Stepwise mutation of a minibinder against an ArsR family regulator

The target is an ArsR family transcriptional regulator from Micrococcaceae.

Target sequence: MRILSTIDVLARFGKALADPTRAAILLQIKDGPAFPSDLADSIGVSRQILSNHLACLRDCGLVAAEPVGRRVRYELSDAKLAHALEDLLGTILTVDTICGCAEPECAQDTTAGSLASPDTLEVRS

Starting minibinder: GLRQFIADYRAHNAYVDGIRRELIADVARLRAAGRLAEAAEAQRDLDDVEEYMRINYDMFQREVRRMRAAMNQ

In silico complex, binder last:
């Protein structure tokens, strides 16, 4: 059993929210437990993309999964996370044009993070 | 401890593997019967269960490594 420090919890939450798809997943699950196929449809992403994000959220400790019958149900790992998300959404931010962070984390790590043309997309299994 | 953690993982994985095997049989049965929409639905459930098991294994392996490192110092 691992007990996360307050800094670790906050950092994991921030990392999850920095990706728009993971934020959408958390907001959907905040309102109640969900199944992966329903999440993929609702959010509009492929099953593989959703699966990768769910794996990340489980690894970060923000969501839990369990079998229910023959389906797998996902939910927030702690009810306090739903409350925290609601409070965060109720915060009004007045910003000039950009966040105080200089660059998005994903853009710093990959050249594919800007714009992709249809000609450069390849489908691999 | 480590032995109980491994035993708990194995027990849960065996339970979920039972669900996986039932889904495999159902997909095959539904396809053989020409019930393709139902087979596709069962296939989605199977894919989700297999991904759940894959993630469980990855998390389990990382925790075993952590526990062993803590024991060996």
């Amino acid at each position: 059993m691992r007990i996360l420090s307050t800094i670790d919890v906050l950092a994991r939450f921030g990392k999850a929210l920095a990706d728009p798809t993971r934020a959408a997943i958390l907001l959907q699950i905040k309102d109640g437990p969900a199944f992966p196929s329903d999440l993929a449809d609702s959010i509009g992403v492929s099953r593989q993309i959703l699966s990768n994000h769910l794996a990340c959220l489980r690894d970060c400790g923000l969501v839990a999964a369990e079998p229910v019958g023959r389906r797998v149900r996902y939910e927030l790992s702690d009810a306090k996370l739903a409350h925290a998300l609601e409070d965060l959404l109720g915060t009004i931010l007045t910003v000039d044009t950009i966040c105080g962070c200089a660059e998005p984390e994903c853009a710093q790590d990959t050249t594919a993070g800007s714009l992709a043309s249809p000609d450069t997309l390849e489908v691999r299994s | 401890g480590l032995r109980q953690f491994i035993a708990d993982y194995r027990a849960h994985n065996a339970y979920v593997d039972g669900i996986r095997r039932e889904l495999i049989a159902d997909v095959a049965r539904l396809r053989a019967a020409g019930r393709l929409a139902e087979a596709a639905e069962a296939q989605r459930d199977l894919d989700d269960v297999e991904e759940y098991m894959r993630i469980n294994y990855d998390m389990f392996q990382r925790e075993v490594r952590r526990m062993r490192a803590a024991m060996n110092q």

Every structure here is a computed model, and every statement about binding is a prediction untested by experiment.

The first round puts isoleucine in place of the binder's Val49 and methionine in place of its Glu51, both in the second helix. Val49 grazes the target's Arg70 and Val72, and Glu51 hydrogen-bonds to the target's Ser51. Per the model, the pair probably enhances recognition of the target. Ile49 rests against Val72, while Met51 lies across the target's Pro36, Arg47 and Ser51. Broader nonpolar contact may outweigh the lost hydrogen bond, though neither mutation can be credited alone. This variant becomes the parent, the design on which further mutations are made.

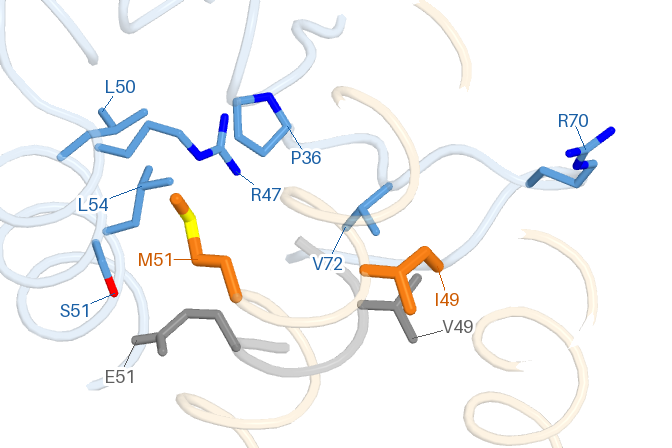
Isoleucine at 49 and methionine at 51 near the target's Pro36, Arg47, Ser51 and Val72, with old side chains gray, new ones orange and target residues blue. Throughout, dashed lines are the polar contacts of just the one model drawn; the text counts only contacts that most of the models share.

Round two places alanine at Tyr15, a first-helix residue that brushes the target's Pro67, and glutamate at Asn56, which hydrogen-bonds to the target's Arg58. The variant is predicted to bind about as well as the parent. Ala15 makes no lasting contact, suggesting that the ring contributes little, and Glu56 forms a salt bridge with Arg58, exchanging one polar link for another. The parent is kept.

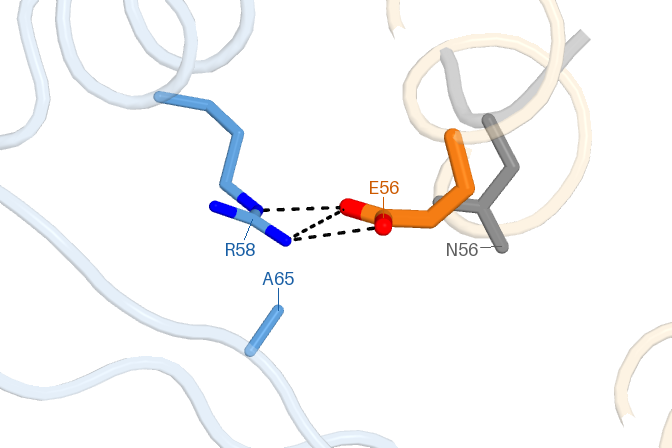
Glutamate in place of Asn56, with the target's Arg58 and Ala65.

Round three tries methionine in place of Asp45, which pairs with the target's Arg71, and valine in place of Ile55, which touches the target's Leu54, Ala55 and Arg58. Relative to the parent, the modelled interaction is neither stronger nor weaker. Met45 lies against Arg71, and the shorter Val55 no longer reaches Leu54. The binder's Arg44 also gives up its salt bridges to the target's Asp38 and Asp41. Exposed charge pairs compete with water, which may explain why these can go. Neither mutation is retained.

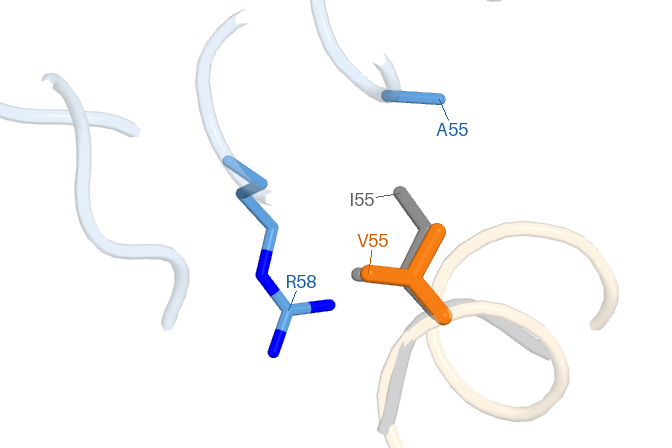
Valine in place of Ile55 beside the target's Ala55 and Arg58, with the old binder laid onto the new pose.

Round four introduces tyrosine in place of Ile19, which leans on the target's Arg70, and tryptophan in place of Asp48. That aspartate sits against the target's Pro36, hydrogen-bonds to the side chain and backbone of Ser37, and forms a salt bridge with Arg47. Following these mutations, the complex is predicted to be far less stable, and the parent stays. No reliable binding arrangement emerges, so the new contacts are unknown. Tryptophan plausibly crowds a site suited to a small acid, but the tyrosine may share the blame.

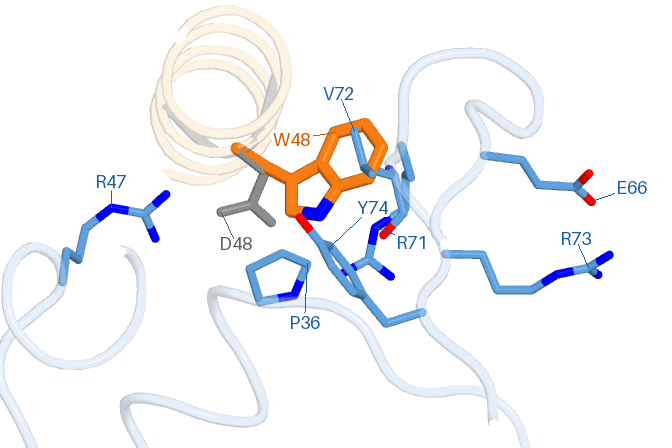
Tryptophan in place of Asp48, laid onto the parent's pose near the target's Pro36, Arg47 and Val72.

In round five, leucine replaces Tyr52, which covers the target's Ala65, Pro67 and Val72, and valine again replaces Ile55 beside the target's Leu54, Ala55 and Arg58. By the model's account, recognition probably remains intact. Leu52 reaches the same strand residues as tyrosine, and Val55 keeps Ala55 and Arg58. This nonpolar patch seems to need a sizeable hydrophobic group, though not necessarily a ring. The parent is unchanged.

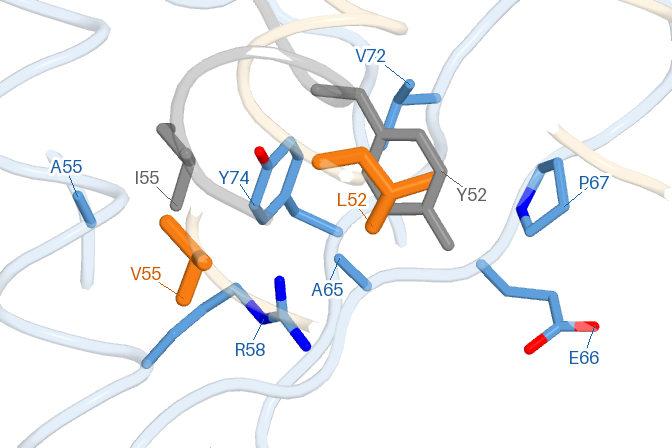
Leucine at 52 and valine at 55, with the target's Ala55, Arg58, Ala65, Pro67 and Val72.

Round six puts asparagine in place of Asp48, the partner of the target's Pro36, Ser37 and Arg47, and lysine in place of Met59, which rests on the target's Arg58. The variant is expected to be a much weaker binder and is set aside. Asn48 preserves the Pro36 contact and the hydrogen bonds to Ser37 but cannot form the salt bridge with Arg47, which points to the importance of charge. However, Lys59, while pairing with the target's Asp59, gives up the packing on Arg58 and may also contribute.

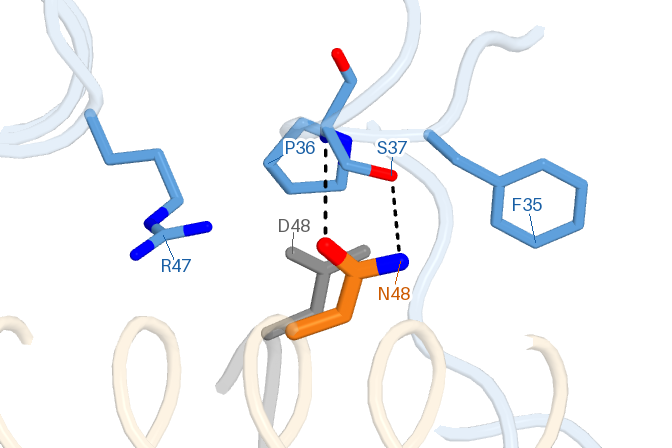
Asparagine in place of Asp48, with the target's Pro36, Ser37 and Arg47.

Round seven brings threonine in place of Arg44, which touches the target's Ser37 and pairs with Asp38 and Asp41, and methionine in place of Ile49, which contacts the target's Val72. The predicted interaction is about as strong as before, and the parent stands. Met49 still meets Val72, while Thr44 only skims the target's Ser37 and Arg47. The binder's Asp48 loses its hold on Ser37 but keeps Arg47, suggesting that its salt bridge matters more than its hydrogen bonds.

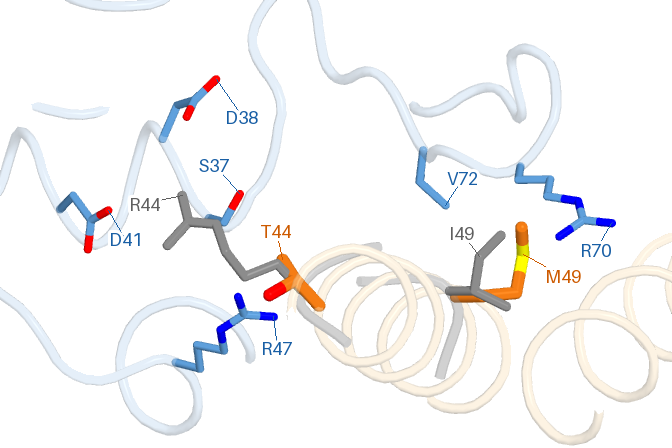
Threonine at 44 and methionine at 49, with the target's Ser37, Asp38, Asp41, Arg47 and Val72.

Round eight tests glutamate in place of Asp26, the first helix's salt-bridge partner for the target's Arg70, and isoleucine in place of Asn56, which hydrogen-bonds to the target's Arg58. The computed complex is much less stable, so both are dropped. Glu26 maintains the salt bridge, whereas Ile56 has no steady partner. Since glutamate is tolerated at 56, the likelier cause is the loss of an oxygen able to accept a hydrogen bond from Arg58.

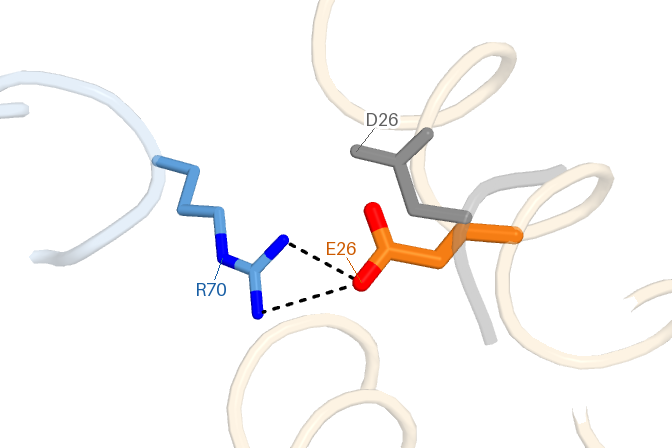
Glutamate in place of Asp26, with the target's Arg70.

Round nine substitutes glutamate for Asp48, at the target's Pro36, Ser37 and Arg47, and isoleucine for Arg62, which pairs with the target's Asp59. According to the model, this probably impairs recognition, and the parent remains. Ile62 makes no stable contact, and Glu48 retains only Pro36. Its charge is unchanged, but the extra methylene apparently carries the carboxylate out of register with Ser37 and Arg47.

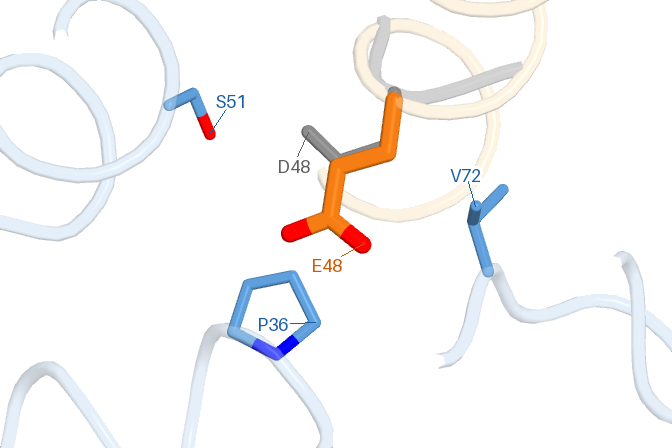
Glutamate in place of Asp48 near the target's Pro36, Ser51 and Val72, with the old binder laid onto the new pose.

Round ten puts histidine in place of the binder's Arg54, which scarcely reaches the target's Gln48, and phenylalanine in place of Arg62, the partner of the target's Asp59. In the prediction, this variant binds neither more nor less strongly, and it is not adopted. Neither new side chain engages the target consistently. The salt bridge at 62 thus looks dispensable, making Glu48 the more likely source of the previous round's decline.

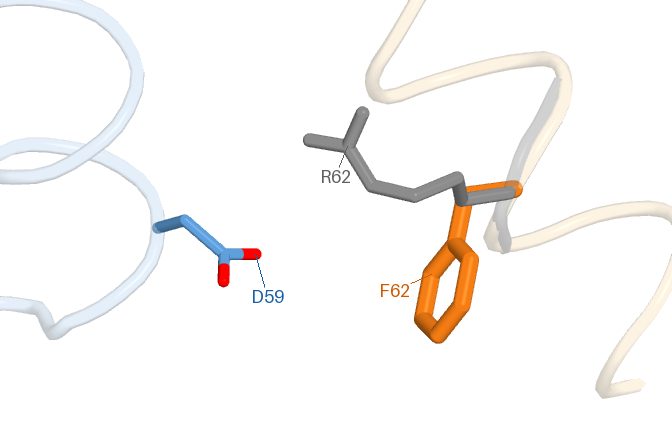
Phenylalanine in place of Arg62, with the target's Asp59.

Round eleven restores valine in place of Ile49, next to the target's Val72, and puts glutamine in place of Ile55, against the target's Leu54, Ala55 and Arg58. Relative to the parent, the predicted interaction is stronger. Val49 keeps the Val72 contact. Gln55 packs against the target's Ala55 and Tyr74 and hydrogen-bonds to Arg58, Tyr74 and the backbone of Ser51. An amide can both donate and accept hydrogen bonds, so it probably satisfies polar groups that isoleucine cannot, although it is not tested alone. This variant is the new parent.

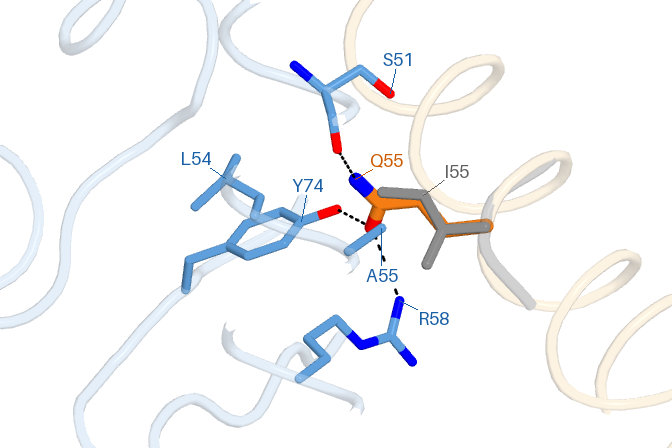
Glutamine in place of Ile55, with the target's Ser51, Leu54, Ala55, Arg58 and Tyr74.

Round twelve places asparagine at both Asp45, which pairs with the target's Arg71, and Tyr52, which now spans the target's Arg58, Ala65, Pro67 and Val72. With these mutations the modelled complex is less stable, and the parent is retained. Asn45 still hydrogen-bonds to Arg71. Asn52 touches Val72 and hydrogen-bonds to the target's Tyr74, but leaves Arg58, Ala65 and Pro67. Because an uncharged residue is tolerated at 45 in round three, the uncovered hydrophobic patch is the more plausible cost.

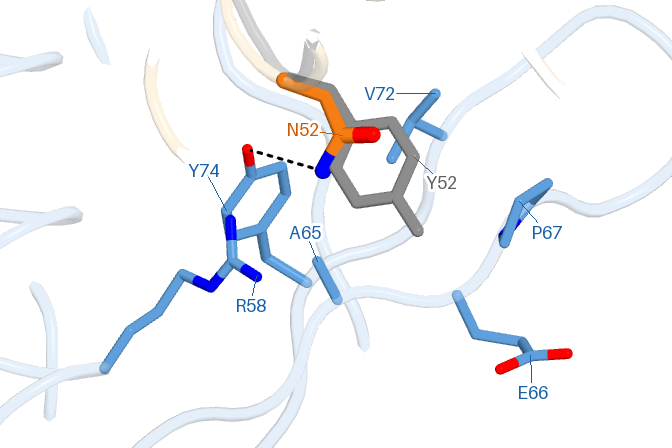
Asparagine in place of Tyr52, with the target's Arg58, Ala65, Pro67, Val72 and Tyr74.

Round thirteen tries glutamine in place of Met51, which lies over the target's Pro36, Arg47 and Ser51, and proline in place of Gln55, which bonds to the target's Ser51, Arg58 and Tyr74. The model indicates that recognition is probably severely impaired, and neither is kept. Gln51 hydrogen-bonds to Ser51 but abandons Pro36 and Arg47, and Pro55 hardly reaches Arg58. Lacking a backbone amide hydrogen, proline may also distort the second helix, which supplies most of the interface.

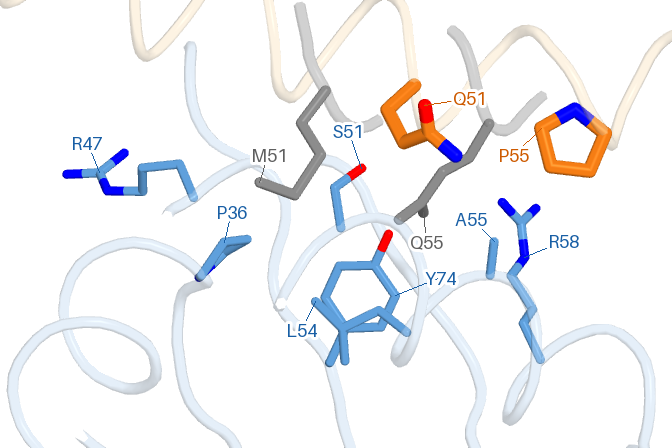
Glutamine at 51 and proline at 55, with the target's Pro36, Arg47, Ser51, Arg58 and Tyr74.

Round fourteen has proline in place of Asp48, beside the target's Pro36, Ser37 and Arg47, and lysine in place of Gln55, beside the target's Ser51, Ala55, Arg58 and Tyr74. Built from the parent, this variant is predicted to be by far the weaker binder and is discarded. It adopts a different pose in which neither new residue holds a contact. Proline removes the acid and may bend the helix, while lysine could be repelled by Arg58.

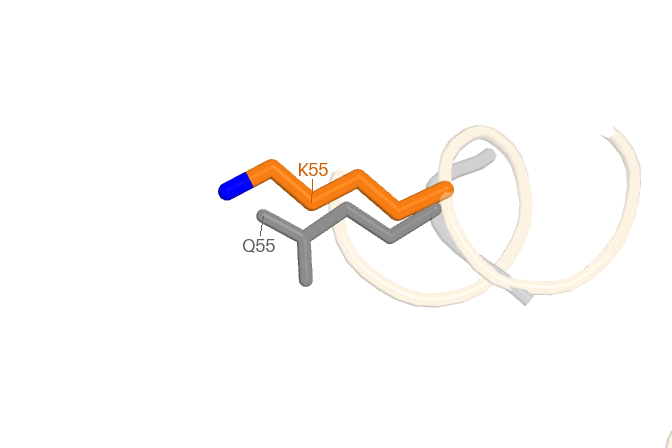
Lysine in place of Gln55, with the old binder laid onto the new pose and no target residue near enough to draw.

Round fifteen puts glutamine in place of the binder's Arg54, which has no regular target contact, and methionine in place of Gln55, with its hydrogen bonds to the target's Ser51, Arg58 and Tyr74. The computed interaction is weaker than the parent's, so the parent stays. Gln54 is likewise unengaged. Met55 packs against the target's Leu54, Ala55 and Tyr74 but forms no hydrogen bonds. As the two side chains at 55 are similar in size, glutamine's advantage seems to lie in its amide.

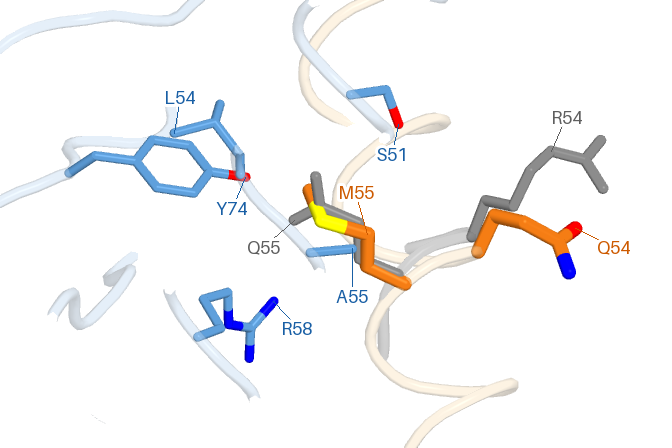
Glutamine at 54 and methionine at 55, with the target's Ser51, Leu54, Ala55, Arg58 and Tyr74.

Round sixteen combines glutamate in place of Asp48 with methionine in place of Gln55, the residues bonded to the target's Ser37 and Arg47 and to its Ser51, Arg58 and Tyr74, respectively. The resulting complex is predicted to be far less stable and is not carried forward. Glu48 touches only the target's Pro36, and Met55 only its Ala55. The drop exceeds that of round fifteen, consistent with the loss of both polar networks at once.

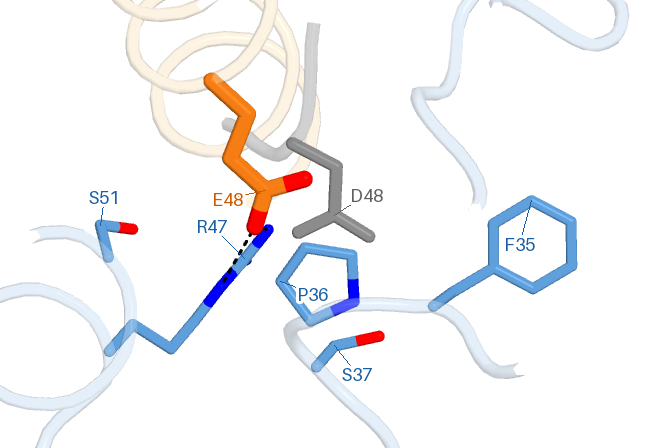
Glutamate in place of Asp48, with the target's Pro36, Ser37, Arg47 and Ser51.

Round seventeen introduces glutamate in place of Arg44, which engages the target's Ser37, Asp38 and Asp41, and lysine in place of Tyr52, which covers the target's Arg58, Ala65, Pro67 and Val72. Per the model, the pair probably impairs recognition severely, and the parent is kept. No dependable pose is found. Judging from the parent's structure, Glu44 would face the target's acids and Lys52 would bring positive charge to a nonpolar patch beside Arg58, and either could be responsible.

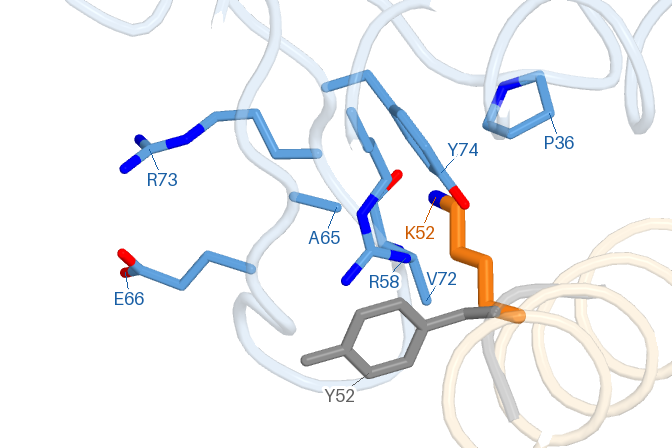
Lysine in place of Tyr52, laid onto the parent's pose near the target's Arg58, Ala65, Val72 and Tyr74.

The best design is that of round eleven. It differs from the start only by methionine in place of Glu51 and glutamine in place of Ile55, yet is predicted to bind far better, through a confidently modelled interface.

Final minibinder: GLRQFIADYRAHNAYVDGIRRELIADVARLRAAGRLAEAAEAQRDLDDVEMYMRQNYDMFQREVRRMRAAMNQ

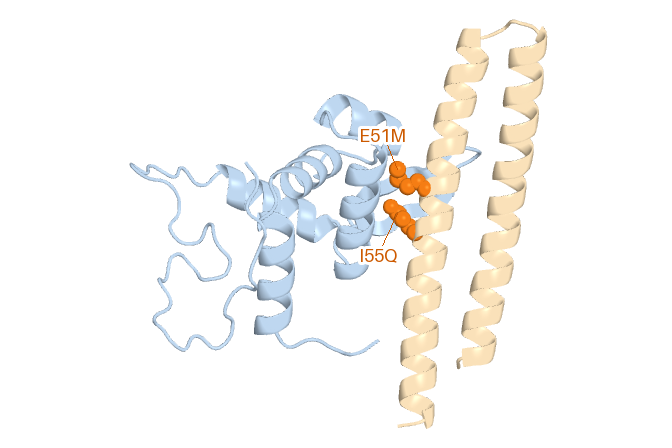
The final complex, with the target pale blue, the binder pale orange and the side chains that differ from the start as orange spheres.

For this target, the predictions favor an interface centered on the binder's second helix, although paired mutations make each assignment an inference. Position 48 calls for aspartate, with the charge and length to meet the target's Arg47. Position 51 suits methionine, lying across the target's Pro36, Arg47 and Ser51. Position 52 needs a large hydrophobic residue, tyrosine or leucine, over the target's Ala65, Pro67 and Val72. Position 55 does best with glutamine, bonded to the target's Ser51, Arg58 and Tyr74, and position 56 with asparagine or glutamate facing Arg58.

The models are more permissive at binder positions 15, 45, 54 and 62, and accept valine, isoleucine or methionine at 49. They argue against replacing Asp48 even with its close relatives, placing small polar or charged residues at 52, removing the hydrogen-bonding groups at 55 and 56, putting proline in the second helix, and setting like charges opposite the target's Arg58, Asp38 or Asp41.